Mutating a minibinder against a Massilia MazG domain protein

The target is the NTP pyrophosphohydrolase MazG putative catalytic core domain-containing protein from Massilia.

Target sequence: MSATNPHFMRIERAPYELGCLLRRLPRYLSDPALTDEQRDLASAAGDHANNYSTSLLAGLESLGRIIWSAALNDEEQVDRRDFADVGQMVATLATQLQYLDYLRGEVELHVHRDAKQGAAV

Starting minibinder, 71 residues: MDKEQLENDLVSFAQTFKLVKELFEVISDEDDEDDEEFFERLKKPLKLIIKVIAKDYDLDPDLVEELMEWL

Modelled complex:
Amino acid sequence: MSATNPHFMRIERAPYELGCLLRRLPRYLSDPALTDEQRDLASAAGDHANNYSTSLLAGLESLGRIIWSAALNDEEQVDRRDFADVGQMVATLATQLQYLDYLRGEVELHVHRDAKQGAAV
Amino acid sequence: MDKEQLENDLVSFAQTFKLVKELFEVISDEDDEDDEEFFERLKKPLKLIIKVIAKDYDLDPDLVEELMEWL
Repeated sequence: MSATNPHFMRIERAPYELGCLLRRLPRYLSDPALTDEQRDLASAAGDHANNYSTSLLAGLESLGRIIWSAALNDEEQVDRRDFADVGQMVATLATQLQYLDYLRGEVELHVHRDAKQGAAV
Repeated sequence: MDKEQLENDLVSFAQTFKLVKELFEVISDEDDEDDEEFFERLKKPLKLIIKVIAKDYDLDPDLVEELMEWL
């Protein structure tokens, strides 16, 4: 049931599939000229974004424990620049999560809510 | 901190790192070349961090070697 969309495939590759689907979609999902196929593409992109967000959160939690464990070590010096680079990675992951949350909201608002309001079934 | 949990965290993070790179490769066409440079810069600090915790927690050396090859 959740996987009835023909564009929701290869879910183990959610970030790659999300990128591919986004290239086929208009920049704004509020565009009133969206075709039924484009609505299916957008719905699949939202589902991939949800799967990717779950993976990112798990990976971020693991990264946090990794950083914490490394910071307790006094014998080998992890350079300040190394921690700055990893810190920048954390910021990048958080920015991706914010975008995925935005995309999910746009799909819900302009694809799923509009379909519910307009559909008899 | 549990050695086995940390080993699982390393695997989970390595898989997440790969997924993040895949997304950037698809969306970073001609407009975002800095993303590739960013990921190359991360390899050294990540490998160093993994070496440090592998030594401190006596992590499985075969797992550590596999993770180093991933990056």

The site is mostly helical. Binder helix 1 runs from target R65 and S62, across the nonpolar target residues L63, I66 and M89, to target P15, Y16 and R23. Binder helix 2 lies against target A70, N73, V78 and D85. All structures here are predictions, and each binding outcome is computed from the modelled interface rather than measured. Residues belong to the binder unless marked as the target's.

Design 1. F17M/D56S leaves predicted affinity about the same. F17 rests on target M89, whereas methionine finds no steady partner. S56 still touches target N73, giving up the aspartate's hydrogen bond but also removing a negative charge near target E75. These effects may be small, or they may cancel. The starting design is retained.

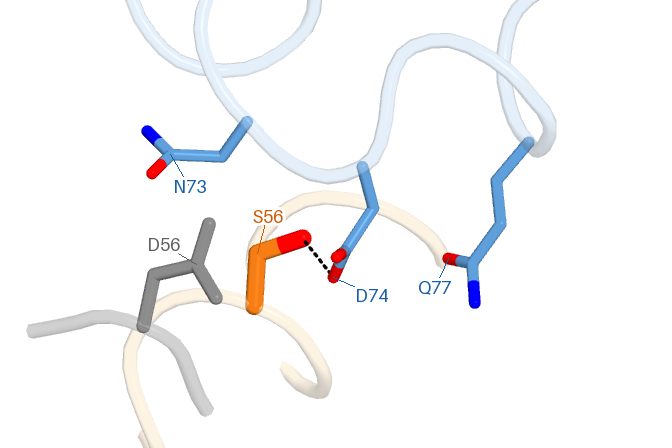
D56S beside target N73, D74 and Q77, with the old side chain in gray, the new one in orange and target residues in blue. Each close-up shows one of several predicted models, with close polar atoms joined by dashes; a bond that most other predictions lack is treated as absent in the text.

Design 2. With D9I/L10D/L23Y, predicted affinity falls sharply. The variant cannot be placed reliably, so its contacts are unknown. Beforehand, D9 forms a hydrogen bond to target S62 and a salt bridge to target R65, L10 lies on target I66, and L23 meets target P15 and Y52. Removing the polar pairing and putting a charge against a nonpolar surface are both plausible costs.

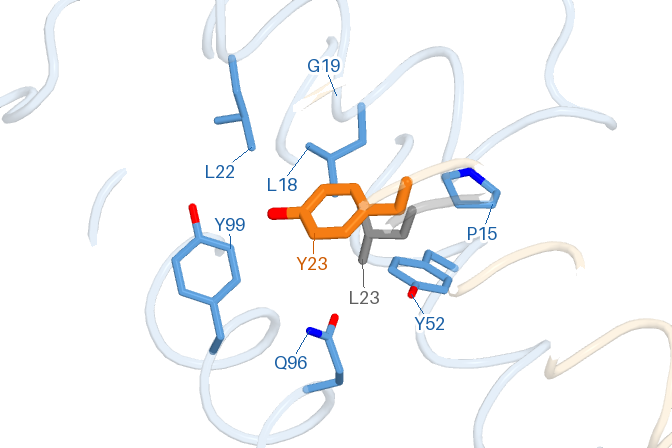
L23Y among target P15, L18, G19, L22, Y52 and Q96.

Design 3. F13K/L19M/E22Q gives a large predicted loss, again without a trustworthy pose. F13 normally sits among target L63, I66 and M89, where a lysine would have to shed water with no compensating charge. That is the likeliest cause, since L19 touches only target P15 and E22 merely grazes the surface, but the mutations are not tested separately.

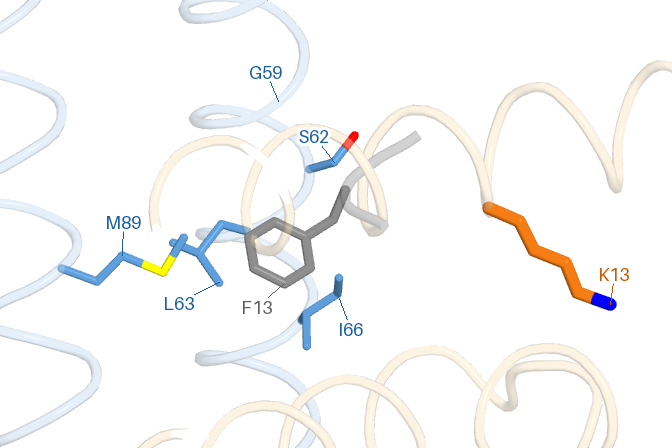
F13K laid onto the earlier design's pose, near target L63, I66 and M89.

Design 4. Computed binding goes down with D9W/D29W/R41Y, and the binder's placement is uncertain. In the starting design, D29 has no steady contact and R41 only brushes target D85 and Q88. Suspicion therefore falls on position 9, where a bulky, neutral tryptophan cannot reproduce the salt bridge to target R65.

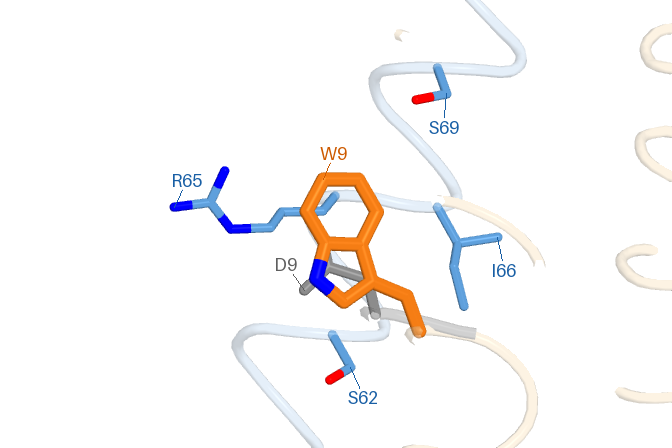
D9W beside target S62, R65, I66 and S69.

Design 5. L19F/E22L/I53T is predicted to bind more weakly, and yields no dependable model of the complex. I53 normally fits against target I66, S69 and A70. A smaller, more polar threonine may cover that patch poorly, though the two helix 1 mutations could also contribute. The starting design remains the best design so far.

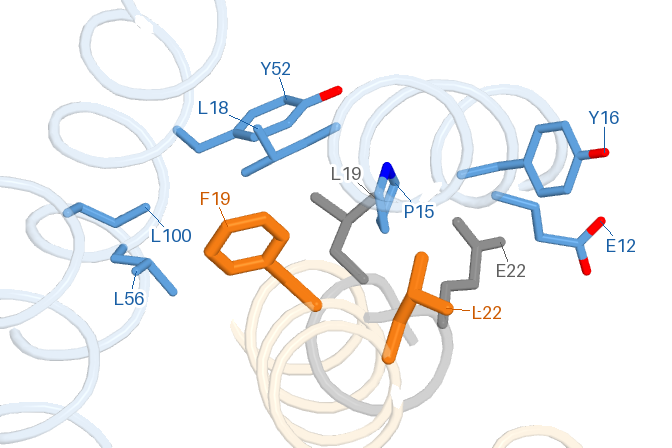
L19F and E22L near target E12, P15, Y16 and Y52.

Design 6. M1F/L19M/L23F brings a large predicted gain. F1 keeps the methionine's contacts with target R65 and W68 and extends to target S69 and L72. M19 adds target S55 while staying on target P15. Where L23 reaches only target P15 and Y52, F23 also meets target L18, G19, L22 and Q96. The broad rings probably fill space left open at both ends of the site, outweighing the loss of T16's hydrogen bond to the target S55 backbone. All three mutations are carried forward.

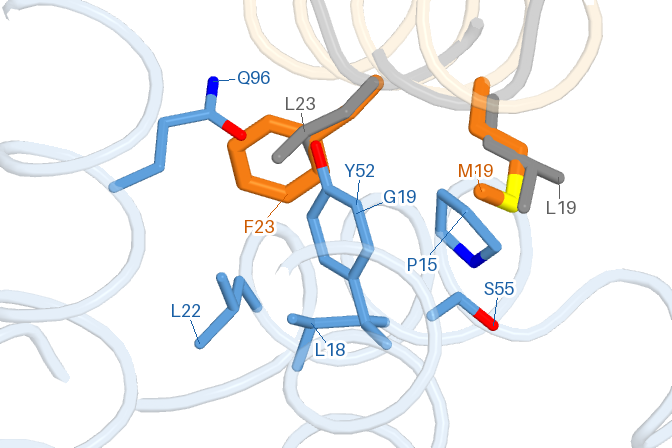
L23F and L19M with target P15, L18, G19, L22, Y52 and S55.

Design 7. Predicted affinity decreases with F1Y/L48M. Tyrosine retains only target R65 from the patch that F1 covers, perhaps because its hydroxyl favors a more exposed orientation. M48 leaves target Q77 and V78 and just skims target D82. Packing thins at both positions, so either could be responsible, and neither mutation is kept.

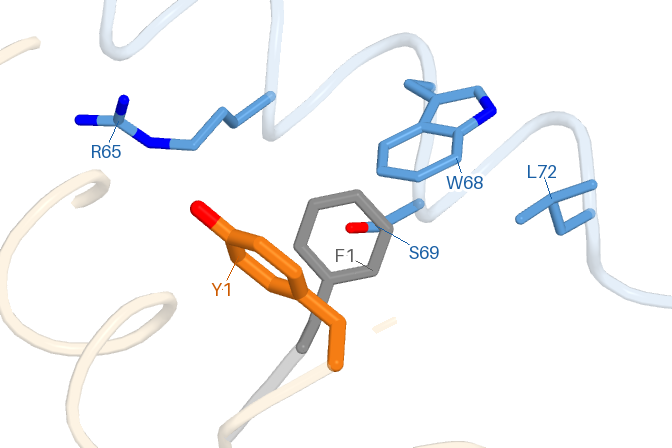
F1Y beside target R65, W68, S69 and L72.

Design 8. F23L/R41Y sends computed binding down steeply, leaving the pose unresolved. Returning to leucine presumably gives up the ring's reach to target L18, G19 and L22. R41 has only glancing contact with target D85 and Q88, but tyrosine there may carry a cost of its own. The pair is discarded.

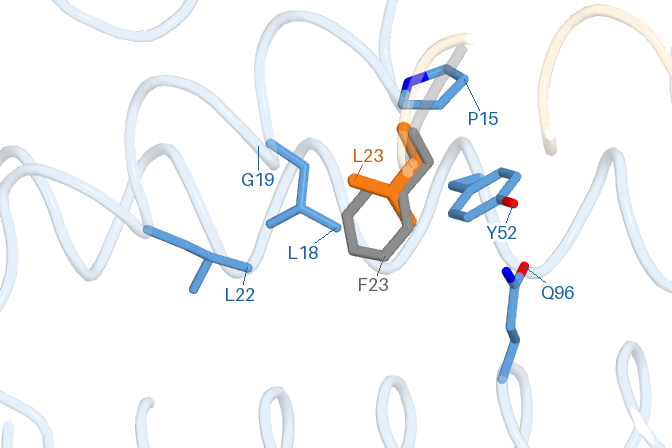
F23L among target P15, L18, G19, L22, Y52 and Q96.

Design 9. S12V/E22M/F23L produces a predicted loss. L23 draws back to target P15 and Y52, supporting the idea that this pocket suits a larger side chain. V12 touches target A58 and S62 but loses the serine's hydrogen bond to the latter. M22 trades a salt bridge with target R13 for contact with target P15 and Y16. The added nonpolar contacts apparently do not compensate, and design 6 remains the best design so far.

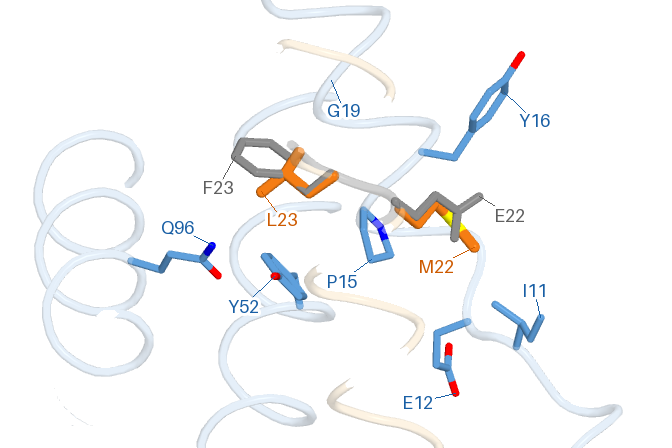
F23L and E22M near target P15, Y16, G19 and Y52.

Design 10. Predicted affinity rises with K18R/L42P. The mutated residues' own contacts do not explain it: neither side chain at 18 engages the target steadily, and P42 meets target D85 and M89 just as leucine does. Elsewhere, T16 regains its hydrogen bond to the target S55 backbone, R41 settles on target D85, and L46 reaches target M89. Proline restricts the backbone and may adjust how helix 2 sits. Both mutations are carried forward.

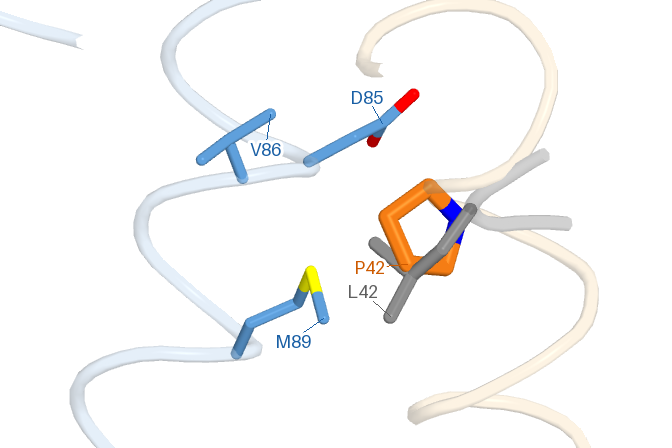
L42P beside target D85, V86 and M89.

Design 11. V26G/R41G/L48Q is predicted to bind much more weakly. G26 loses the valine's packing against target Y16, G19 and C20, though its backbone hydrogen-bonds to target C20 and R23. G41 lets go of target D85, and Q48 comes off target V78. P42, I49 and I53 also shed contacts, suggesting that a flexible glycine and a polar glutamine loosen helix 2. Design 10 is retained.

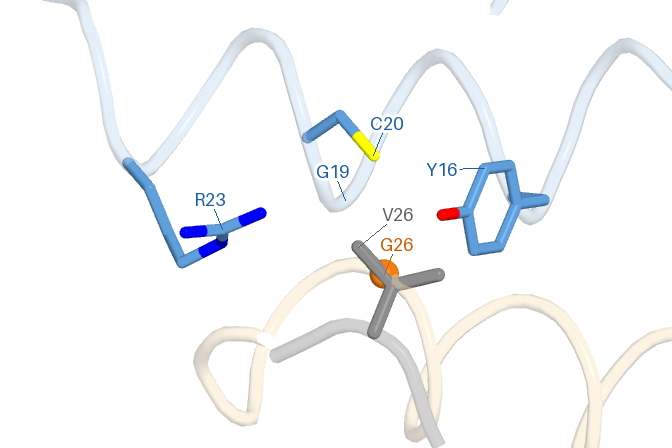
V26G with target Y16, G19, C20 and R23.

Design 12. With L10K/L46F/D56Q, predicted affinity falls a long way, and no reliable pose emerges. Lysine puts a charge where L10 meets target I66, as aspartate does in design 2. Phenylalanine may crowd the space L46 occupies beside target V86 and M89, and glutamine may not preserve D56's hydrogen bond to target N73. None is kept.

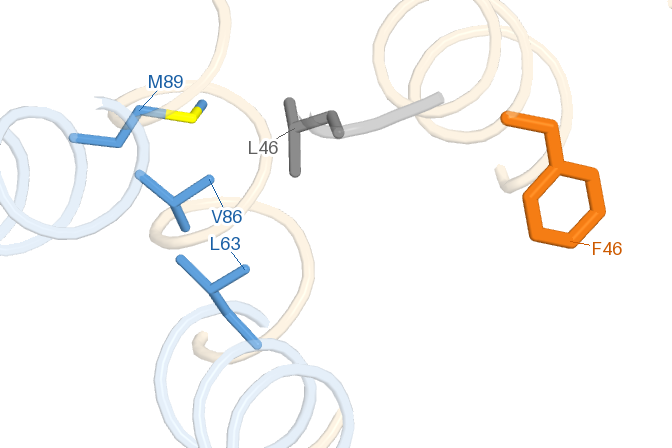
L46F laid onto the earlier design's pose, near target L63, V86 and M89.

Design 13. Computed binding goes up with E22A/V26G/I49L. L49 keeps target A70, V78 and F83 and adds target I67 and V86, so leucine's branching may fit this hydrophobic hollow better. A22 gives up the salt bridge to target R13 and lies against target E12 and Y16. Nearby, R18 now reaches target E12 and Q15 hydrogen-bonds to target H7, possibly because alanine leaves more room. G26 keeps only the backbone hydrogen bond to target R23; since it also appears in design 11, its own effect is unclear. This becomes the best design so far.

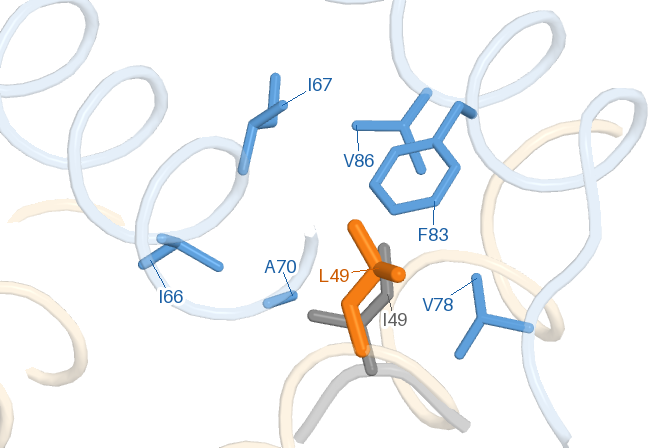
I49L among target I67, A70, V78, F83 and V86.

Design 14. F1L/V20I/L46Q causes a large predicted loss. L1 scarcely reaches the patch that the ring covers, and Q46 loses target M89, although I20 gains packing on target L56 and M89. The whole binder shifts, and the hydrogen bonds from Q15 and T16 disappear. Reduced hydrophobic contact at 1 and 46 is a reasonable explanation, but extra bulk at 20 could also drive the movement. The mutations are dropped.

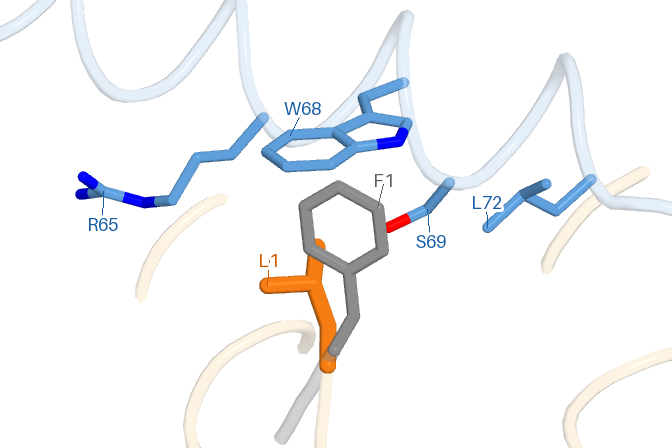
F1L beside target R65, W68, S69 and L72.

Design 15. Predicted affinity decreases greatly with D9L/A22G/Y57F. L9 stays against target S62 and R65, with a backbone hydrogen bond to the former, but the salt bridge is gone. G22 retains little of the alanine's contact with target E12 and Y16 and may destabilize its helix, while F57 eases away from target S69. As in designs 2 and 4, removing the charge at 9 is a likely contributor. Design 13 stands.

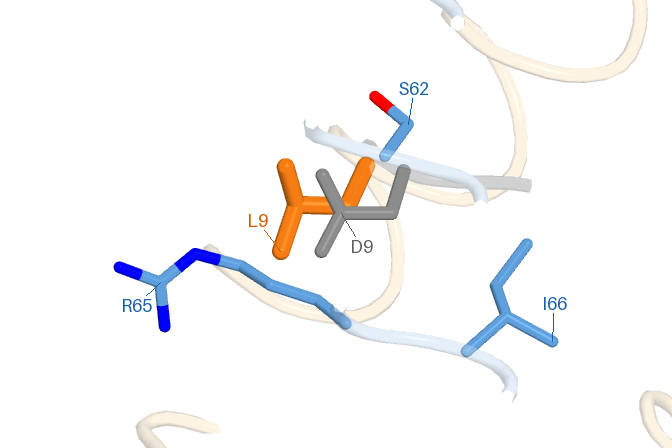
D9L with target S62, R65 and I66.

Design 16. F38L/R41H/I53W is predicted to bind far more weakly. F38 spans target M89, T92 and L93, whereas leucine only grazes target T92, and H41 has little contact with target D85. W53 keeps target I66 and A70 but loses target S69. Although Y57 gains a hydrogen bond to target N73, F1 comes away from target R65, W68 and S69, perhaps displaced by the bulky tryptophan. These mutations are not kept.

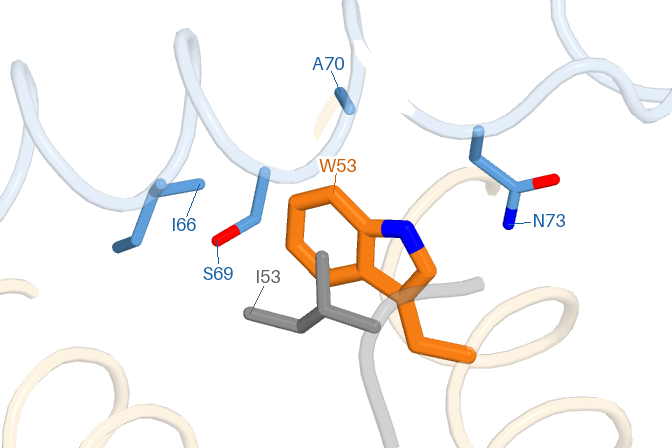
I53W near target I66, S69, A70 and N73.

Design 13 is the best overall. It carries M1F/K18R/L19M/E22A/L23F/V26G/L42P/I49L, has a confidently modelled interface, and is predicted to bind much more tightly than the starting design.

Final sequence: FDKEQLENDLVSFAQTFRMVKAFFEGISDEDDEDDEEFFERPKKPLKLLIKVIAKDYDLDPDLVEELMEWL

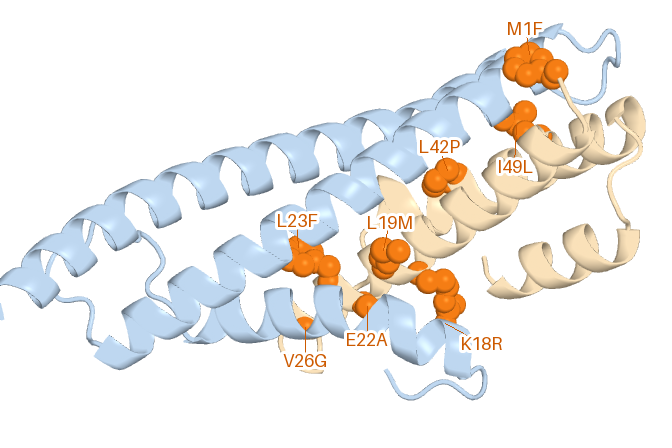
The whole final complex, with the target in pale blue, the binder in pale orange and side chains that differ from the start as orange spheres.

The predictions favor a binder that covers this target's long nonpolar surface with closely fitted side chains, although each positional preference is inferred from mutations made in groups. Phenylalanine suits both ends: position 1 against target W68 and L72, and position 23 between target P15, L22 and Y52. Between them, the favored designs keep L10 and I53 on target I66, F13, F38 and L46 around target M89, L48 on target V78, and L49 beside target I67 and F83. Their polar contacts include D9 with target R65, S12 with target S62, and T16 with the target S55 backbone. They also accommodate alanine at 22 and proline at 42, while keeping R41 beside target D85.

The predictions disfavor charged or polar residues at the hydrophobic positions, a nonpolar replacement for D9, leucine in place of the rings at 1, 23 and 38, and tyrosine at 1. Size alone is no guide, since larger aromatics at 46 and 53 both accompany large predicted losses.